# Shaping a minibinder's interface with YdeP

The starting design was a 92-residue helical minibinder that lay against the bacterial protein YdeP mainly through its third and fourth helices.

Target sequence: MRYIGGKWKAVILIHLIEKKRYNELRKELPMVTERTISLQLKELEEDGLIIRTVHTDKPPLKVEYELTDFGKTLIPLLMNIAQWGKETAEKQDRISVAVGQ

Starting binder: DVEEKIAELFREFADEGGDLSEEGVRAFLDKLIEIISEESGVSKEILRKIADKFMEEARELARENPDRPALFTIALELFTDLLFYFFFEESQ

Computed backbone of the complex, before any changes:
């Protein structure tokens, strides 16, 4: 089911605007478990949004991820929604702080 | 679980090929907004504004990419992910 376990796909894509190694991505998303990141990276690859490149044939493997052209096409949409969401959440938090936080 | 409910919502409004009609997208978004508003306390008006912005931009991208028939559905999934990211847990 391609929609199972969604939540981090959009955030992962935004963090891959610059090509990154797997460990760099994990460092940027420490709140996400290794299992969740690995599963969602696989789904993003299956959707044609990212490319996985392995640079060595023995452990530890250097694995890099980068956006496909299709993935890059979606980035402006995602960035606009993320910017709006961040601003909206910050305004909502200030209202919530006055009332209940 | 809310993520499972979202997956069920996608299945409810998608046809057998996974495609969403314009009416199906609107119905999905209306229900998504209701669920997120109820669970998070964020007003439906605020969520409607985000959804309207998504629809405008996703339609433009789909028009620019006619060879990618799955674009709108993928964008909708990613939009849903962002809503959960911002409004169900702490911001990044």
């Amino acid at each position: 089911m391609r929609y199972i376990g969604g939540k981090w796909k959009a955030v992962i894509l935004i963090h891959l605007i610059e090509k990154k190694r797997y460990n760099e991505l994990r460092k940027e998303l420490p709140m996400v478990t290794e299992r969740t990141i690995s599963l969602q990276l696989k789904e993003l690859e299956e959707d044609g949004l990212i490319i996985r490149t392995v640079h060595t044939d023995k452990p530890p493997l250097k694995v890099e991820y980068e956006l496909t052209d299709f993935g890059k096409t979606l980035i402006p949409l995602l960035m606009n929604i993320a910017q709006w969401g961040k601003e909206t959440a910050e305004k909502q938090d200030r209202i919530s702080v006055a009332v209940g936080q | 679980d809310v993520e499972e409910k979202i997956a069920e919502l996608f299945r409810e409004f998608a046809d057998e090929g996974g495609d969403l009609s314009e009416e199906g997208v609107r119905a999905f978004l209306d229900k998504l907004i209701e669920i997120i508003s109820e669970e998070s306390g964020v007003s439906k008006e605020i969520l409607r504004k985000i959804a309207d912005k998504f629809m405008e931009e996703a339609r433009e991208l789909a028009r620019e990419n006619p060879d990618r028939p799955a674009l709108f559905t993928i964008a909708l999934e990613l939009f849903t992910d962002l809503l959960f990211y911002f409004f169900f847990e702490e911001s990044q």

Helix 3 covered target L77 and W84, while helix 4 reached both the target's K7–V11 segment and its helical face around I81. Every structure and binding effect here was computed by modelling the interface, not measured. Swap positions always refer to the binder.

## Helix 4 and its neighbours

The first candidate swapped E to H at position 57, A to L at 58, R to H at 68 and L to E at 82. Originally, E57 met target L77 and N80, A58 had no steady partner, R68 touched target F70, and L82 nestled against target A10, L78 and I81. The predicted loss was large. E82 hydrogen-bonded to the target's A82 backbone, but burying a carboxylate among hydrophobic residues probably cost more than that bond repaid.

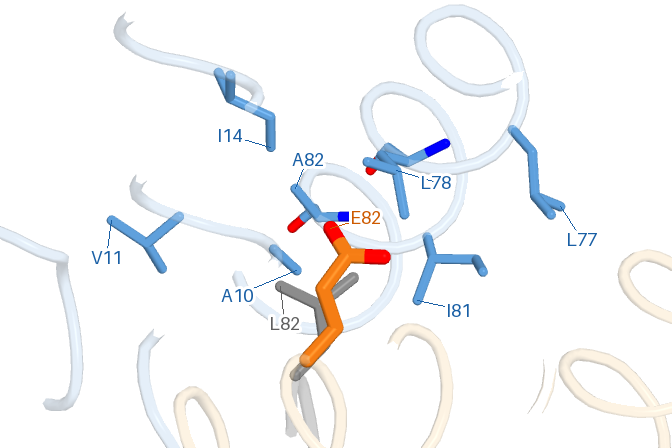
L to E at 82, old side chain gray and new orange, with target residues including A10, L78 and I81 in blue. Throughout, dashed lines are the polar contacts of just the one model drawn; only those that persist from model to model count as bonds in the text.

Next came R to Y at position 11, D to L at 81, Y to L at 85 and F to L at 87. The old residues met, respectively, target M1, the K7 and K9 backbone, W8 and V11, and T88 and A89. This candidate underperformed badly in silico. It could not be placed reliably, leaving no contacts to interpret.

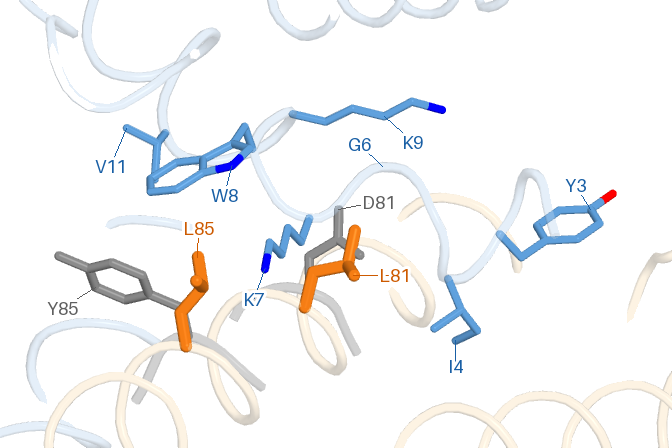
D to L at 81 and Y to L at 85, near target K7, W8, K9 and V11.

Swapping E to L at position 57 and F to K at 86 replaced the hydrogen-bond partner of target N80 and a ring lying over target A82, G85 and K86. A large predicted loss followed. L57 still touched the target, but the lysine only grazed it, and binder F87 lost its contacts. Glycine leaves a flat patch on a helix, which probably suited the ring better.

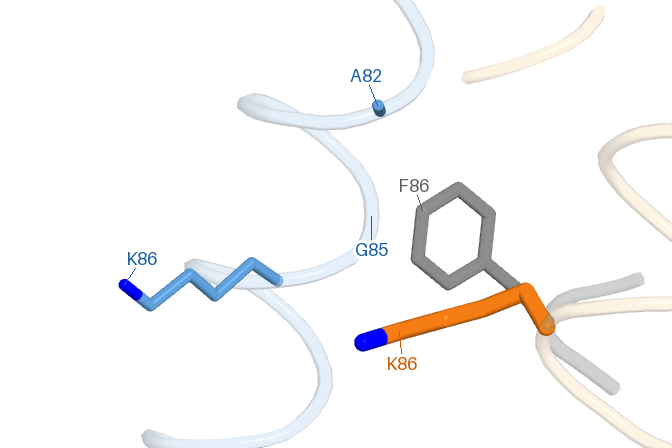
F to K at 86, opposite target A82, G85 and K86.

Another candidate combined F to I at position 10, I to V at 46, R to M at 68 and D to W at 81. F10 had no steady contact, I46 touched target W84, R68 target F70, and D81 the target backbone. It underperformed in silico. The pose shifted, and W81 rested on target G6 and K7 without aspartate's hydrogen bonds, a plausible cost.

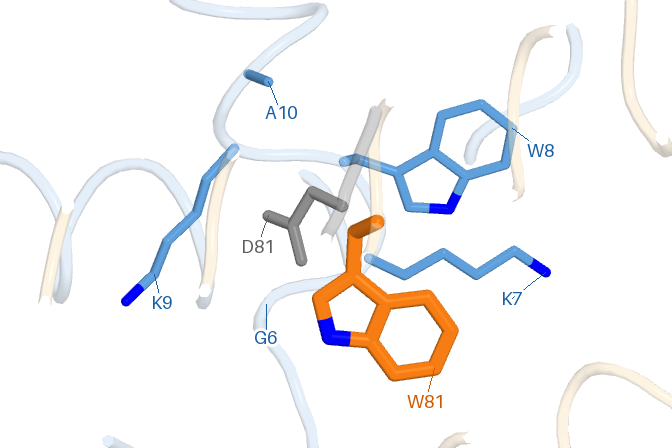
D to W at 81, beside target G6 through A10.

## Around the target's R2 and K9

E to R at position 77 came with Y to R at 85. E77 had formed salt bridges with target R2 and K9, and Y85 had leaned on target W8 and V11. The pair produced a large predicted loss. R77 found no steady partner, while R85 put a charge against hydrophobic side chains. Either could have been responsible.

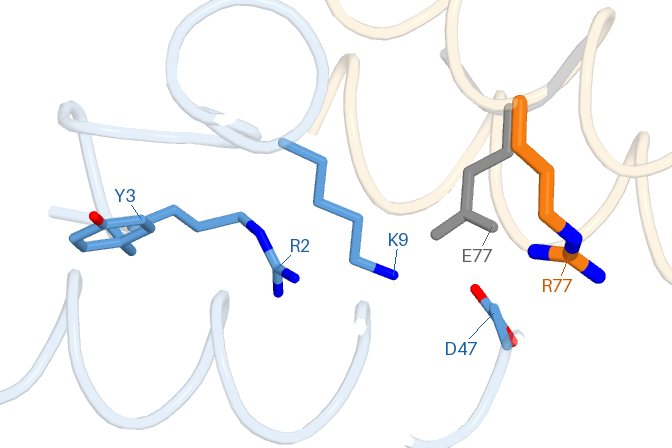
E to R at 77, with target R2, Y3, K9 and D47.

The next swaps were F to L at position 10, E to Q at 57, E to D at 77 and D to L at 81. The acids had engaged target N80, R2 and K9, and the backbone around K7. In silico, the candidate underperformed severely. Q57 kept its hydrogen bond, but the shorter D77 lost contact, and L81 merely pressed against target I4 and K7. The missing polar bonds probably mattered.

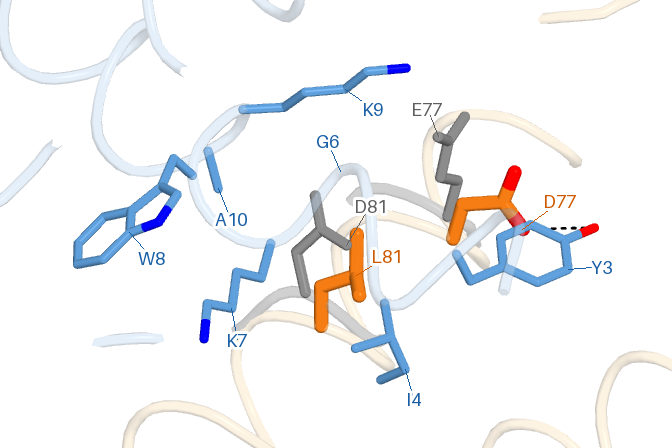
D to L at 81 and E to D at 77, near target I4, K7 and K9.

L to A at position 61 and E to A at 77 trimmed side chains that had reached target L77 and target R2 and K9, respectively. The result was a predicted loss. A61 only skimmed the surface, A77 touched target Y3, and binder D81 lost its bond to the target's K9 backbone. Both lost packing and lost polar contacts may have contributed.

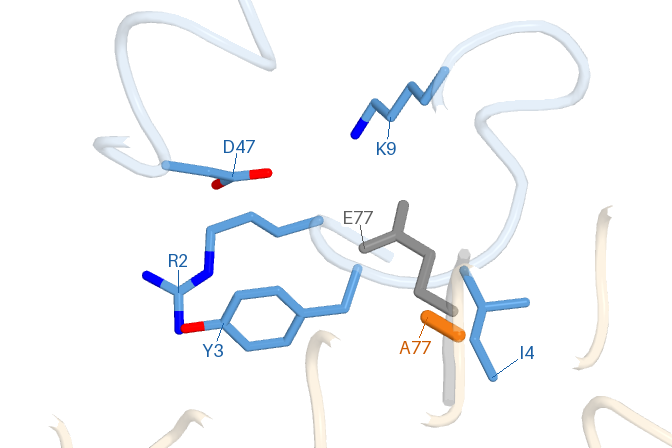
E to A at 77, with target R2, Y3 and K9.

## The target's helical face, from F70 to Q92

G to N at position 17 altered a loop residue without steady contact, and I to D at 46 replaced a neighbour of target W84. This candidate outperformed the start in silico and became the current lead. N17 remained unengaged and D46 only brushed target W84, but binder S40 gained a backbone hydrogen bond to target Q92, and binder T80 met target Y3. The benefit may have been indirect.

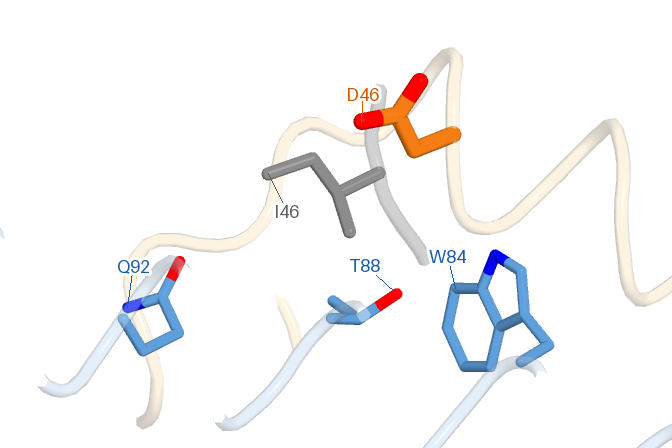
I to D at 46, near target W84, T88 and Q92.

On that background, R to K at position 68 and F to G at 79 changed residues touching target F70 and I81, respectively. The predicted loss was large. K68 kept its partner, whereas G79 hardly reached the target. Glycine was the likelier culprit, since it removes bulk and tends to destabilize helices.

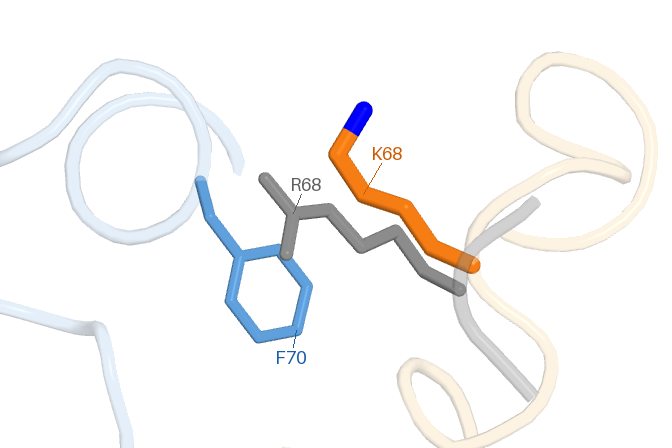
R to K at 68, against target F70.

I to L at position 50 and Q to F at 92 replaced a contact with target W84 and a terminal residue grazing target W8, M31 and T36. The pair underperformed the current lead in silico. F92 had no steady partner, and L50 stayed on target W84 while binder L83 slipped off it. These contacts offered no clear explanation.

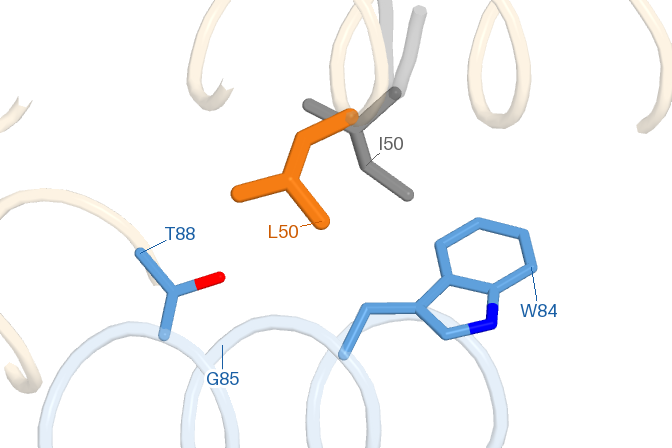
I to L at 50, beside target W84, G85 and T88.

Then came E to R at position 3, L to F at 32, E to M at 57 and E to P at 89. Only E57, at target L77 and N80, had been firmly engaged. A predicted gain made this the current lead, with all four swaps carried forward. M57 gave up the hydrogen bond but extended its packing to target I81, plausibly suiting a flexible, nonpolar chain. Binder R3 reached target G5 and K7 despite the like charge, and binder D19 paired with target R2, so credit could not be assigned to one swap.

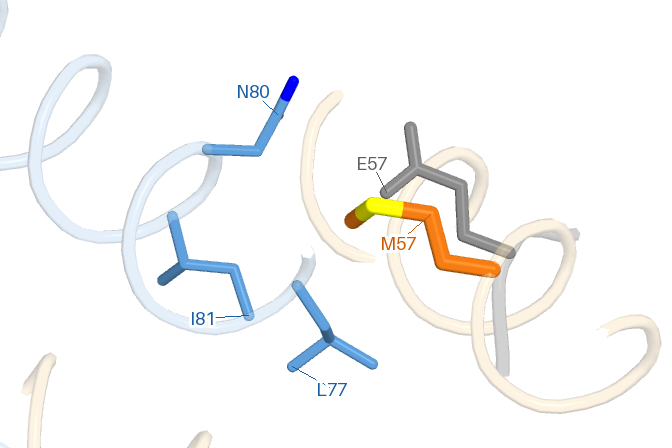
E to M at 57, with target L77, N80 and I81.

## The rim and the hydrophobic centre

The following candidate carried F to W at position 10, A to G at 27, F to L at 87 and E to F at 90. F10 had touched target R2 and I4, F87 target W84, T88 and A89, and the others little or nothing. It roughly tied in silico and was not kept. W10 moved to target Y3 and L87 retained only target W84, suggesting some tolerance at the rim.

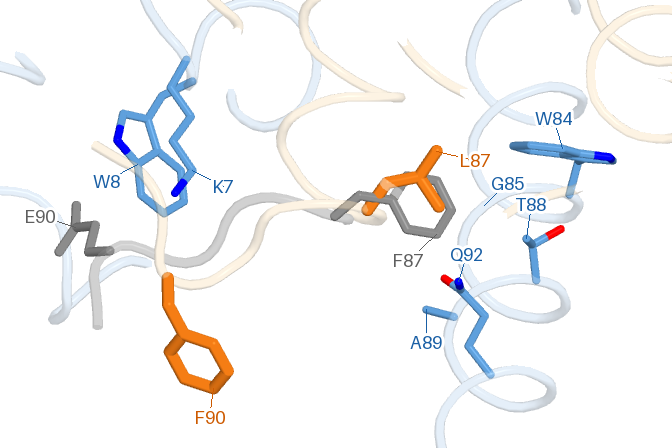
F to L at 87 and E to F at 90, near target K7, W84, T88 and A89.

D to I at position 46 and M to E at 57 restored the starting residues. By then D46 formed a salt bridge with target K91, while M57 reached target I81. The outcome was a predicted loss. Both interactions gave way to the original contacts, suggesting that D46, M57 or both had been useful.

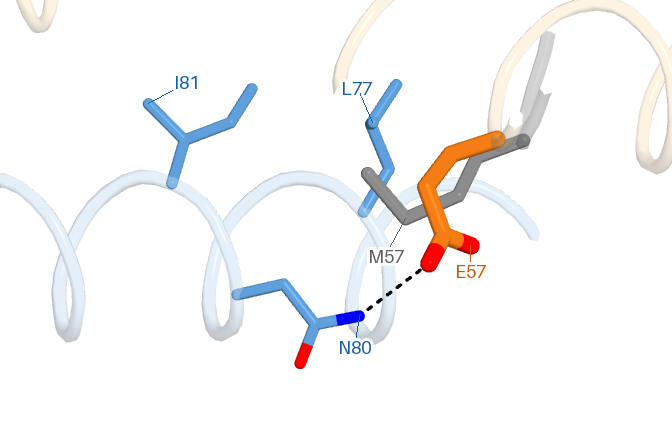
M to E at 57, facing target L77, N80 and I81.

I to A at position 74 and F to V at 86 shrank residues covering target D47, L49 and F70, and target A82, G85 and K86. This underperformed by a wide margin in silico. A74 disengaged, V86 kept only target G85, and the pose shifted, probably because the smaller side chains no longer filled those surfaces.

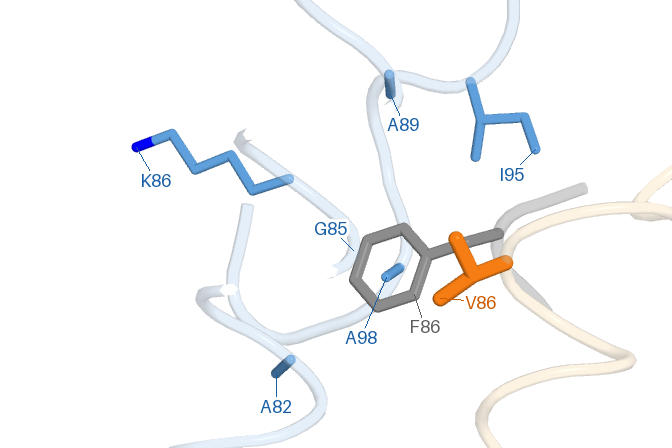
F to V at 86, near target A82, G85 and K86.

Next were D to S at position 46, R to I at 68, F to W at 72 and E to R at 77. D46 and E77 had paired with target K91 and K9, R68 touched target F70, and F72 had no steady partner. Predicted binding was essentially unchanged, and the current lead stayed. S46 hydrogen-bonded to target W84, I68 kept target F70, and R77 sat against target R2. New packing elsewhere may have offset the repulsion, so glutamate at 77 appeared dispensable in this setting.

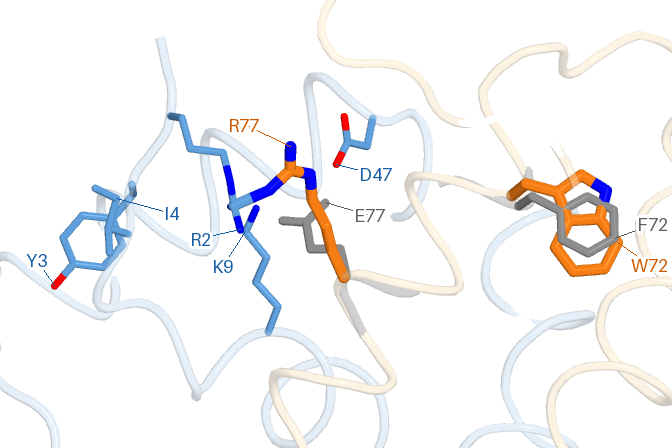
E to R at 77 and F to W at 72, with target R2, K9 and D47.

A further candidate swapped F to M at position 10, L to F at 47, M to F at 57 and L to E at 78. F10 had met target R2 and I4, L47 grazed target W84, M57 covered target L77, N80 and I81, and binder L78 sat among target K9, L13 and L78. It brought a large predicted loss. E78 bonded to target K9 and the A10 backbone, but lay against target L13 and L49, near the acidic D47. Burial and repulsion probably outweighed the new bonds, though the other swaps could have contributed.

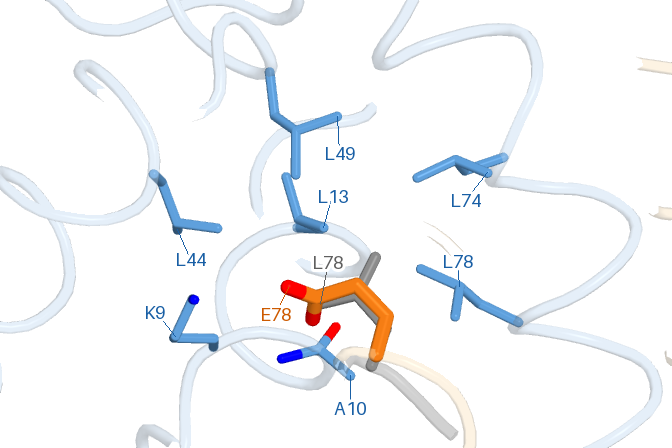
L to E at 78, among target K9, A10, L13 and L49.

## The whole interface

The best design carried R3, N17, F32, D46, M57 and P89, and its interface was modelled with confidence.

Final binder: DVREKIAELFREFADENGDLSEEGVRAFLDKFIEIISEESGVSKEDLRKIADKFMEMARELARENPDRPALFTIALELFTDLLFYFFFPESQ

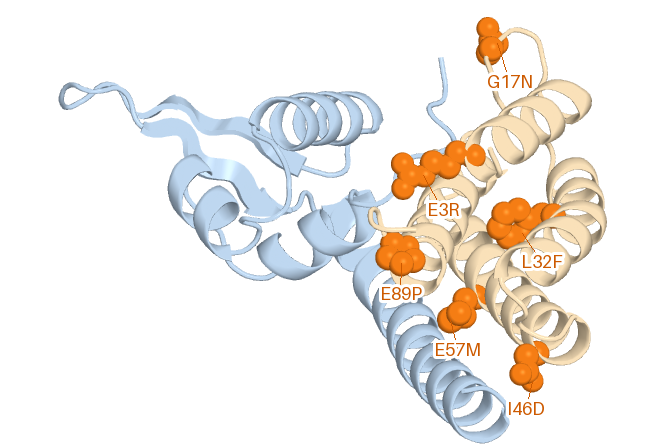
The final complex, target pale blue and binder pale orange, with side chains that differ from the start as orange spheres.

Because swaps always came in groups, the preferences at single positions remained inferences. The predictions favored substantial hydrophobic side chains at binder positions 74, 78, 79 and 82, aromatic rings at 85 and 86, and aspartate at 81 to accept hydrogen bonds from the target backbone around K7. On helix 3, they favored methionine at 57 together with aspartate at 46. Glutamate at 77 complemented target K9, although that position, like 68 and 87, tolerated change in one combination. They argued against shrinking the central side chains, giving up D81's hydrogen bonds, or placing charges at 78, 82 or 86, even where a new polar bond formed.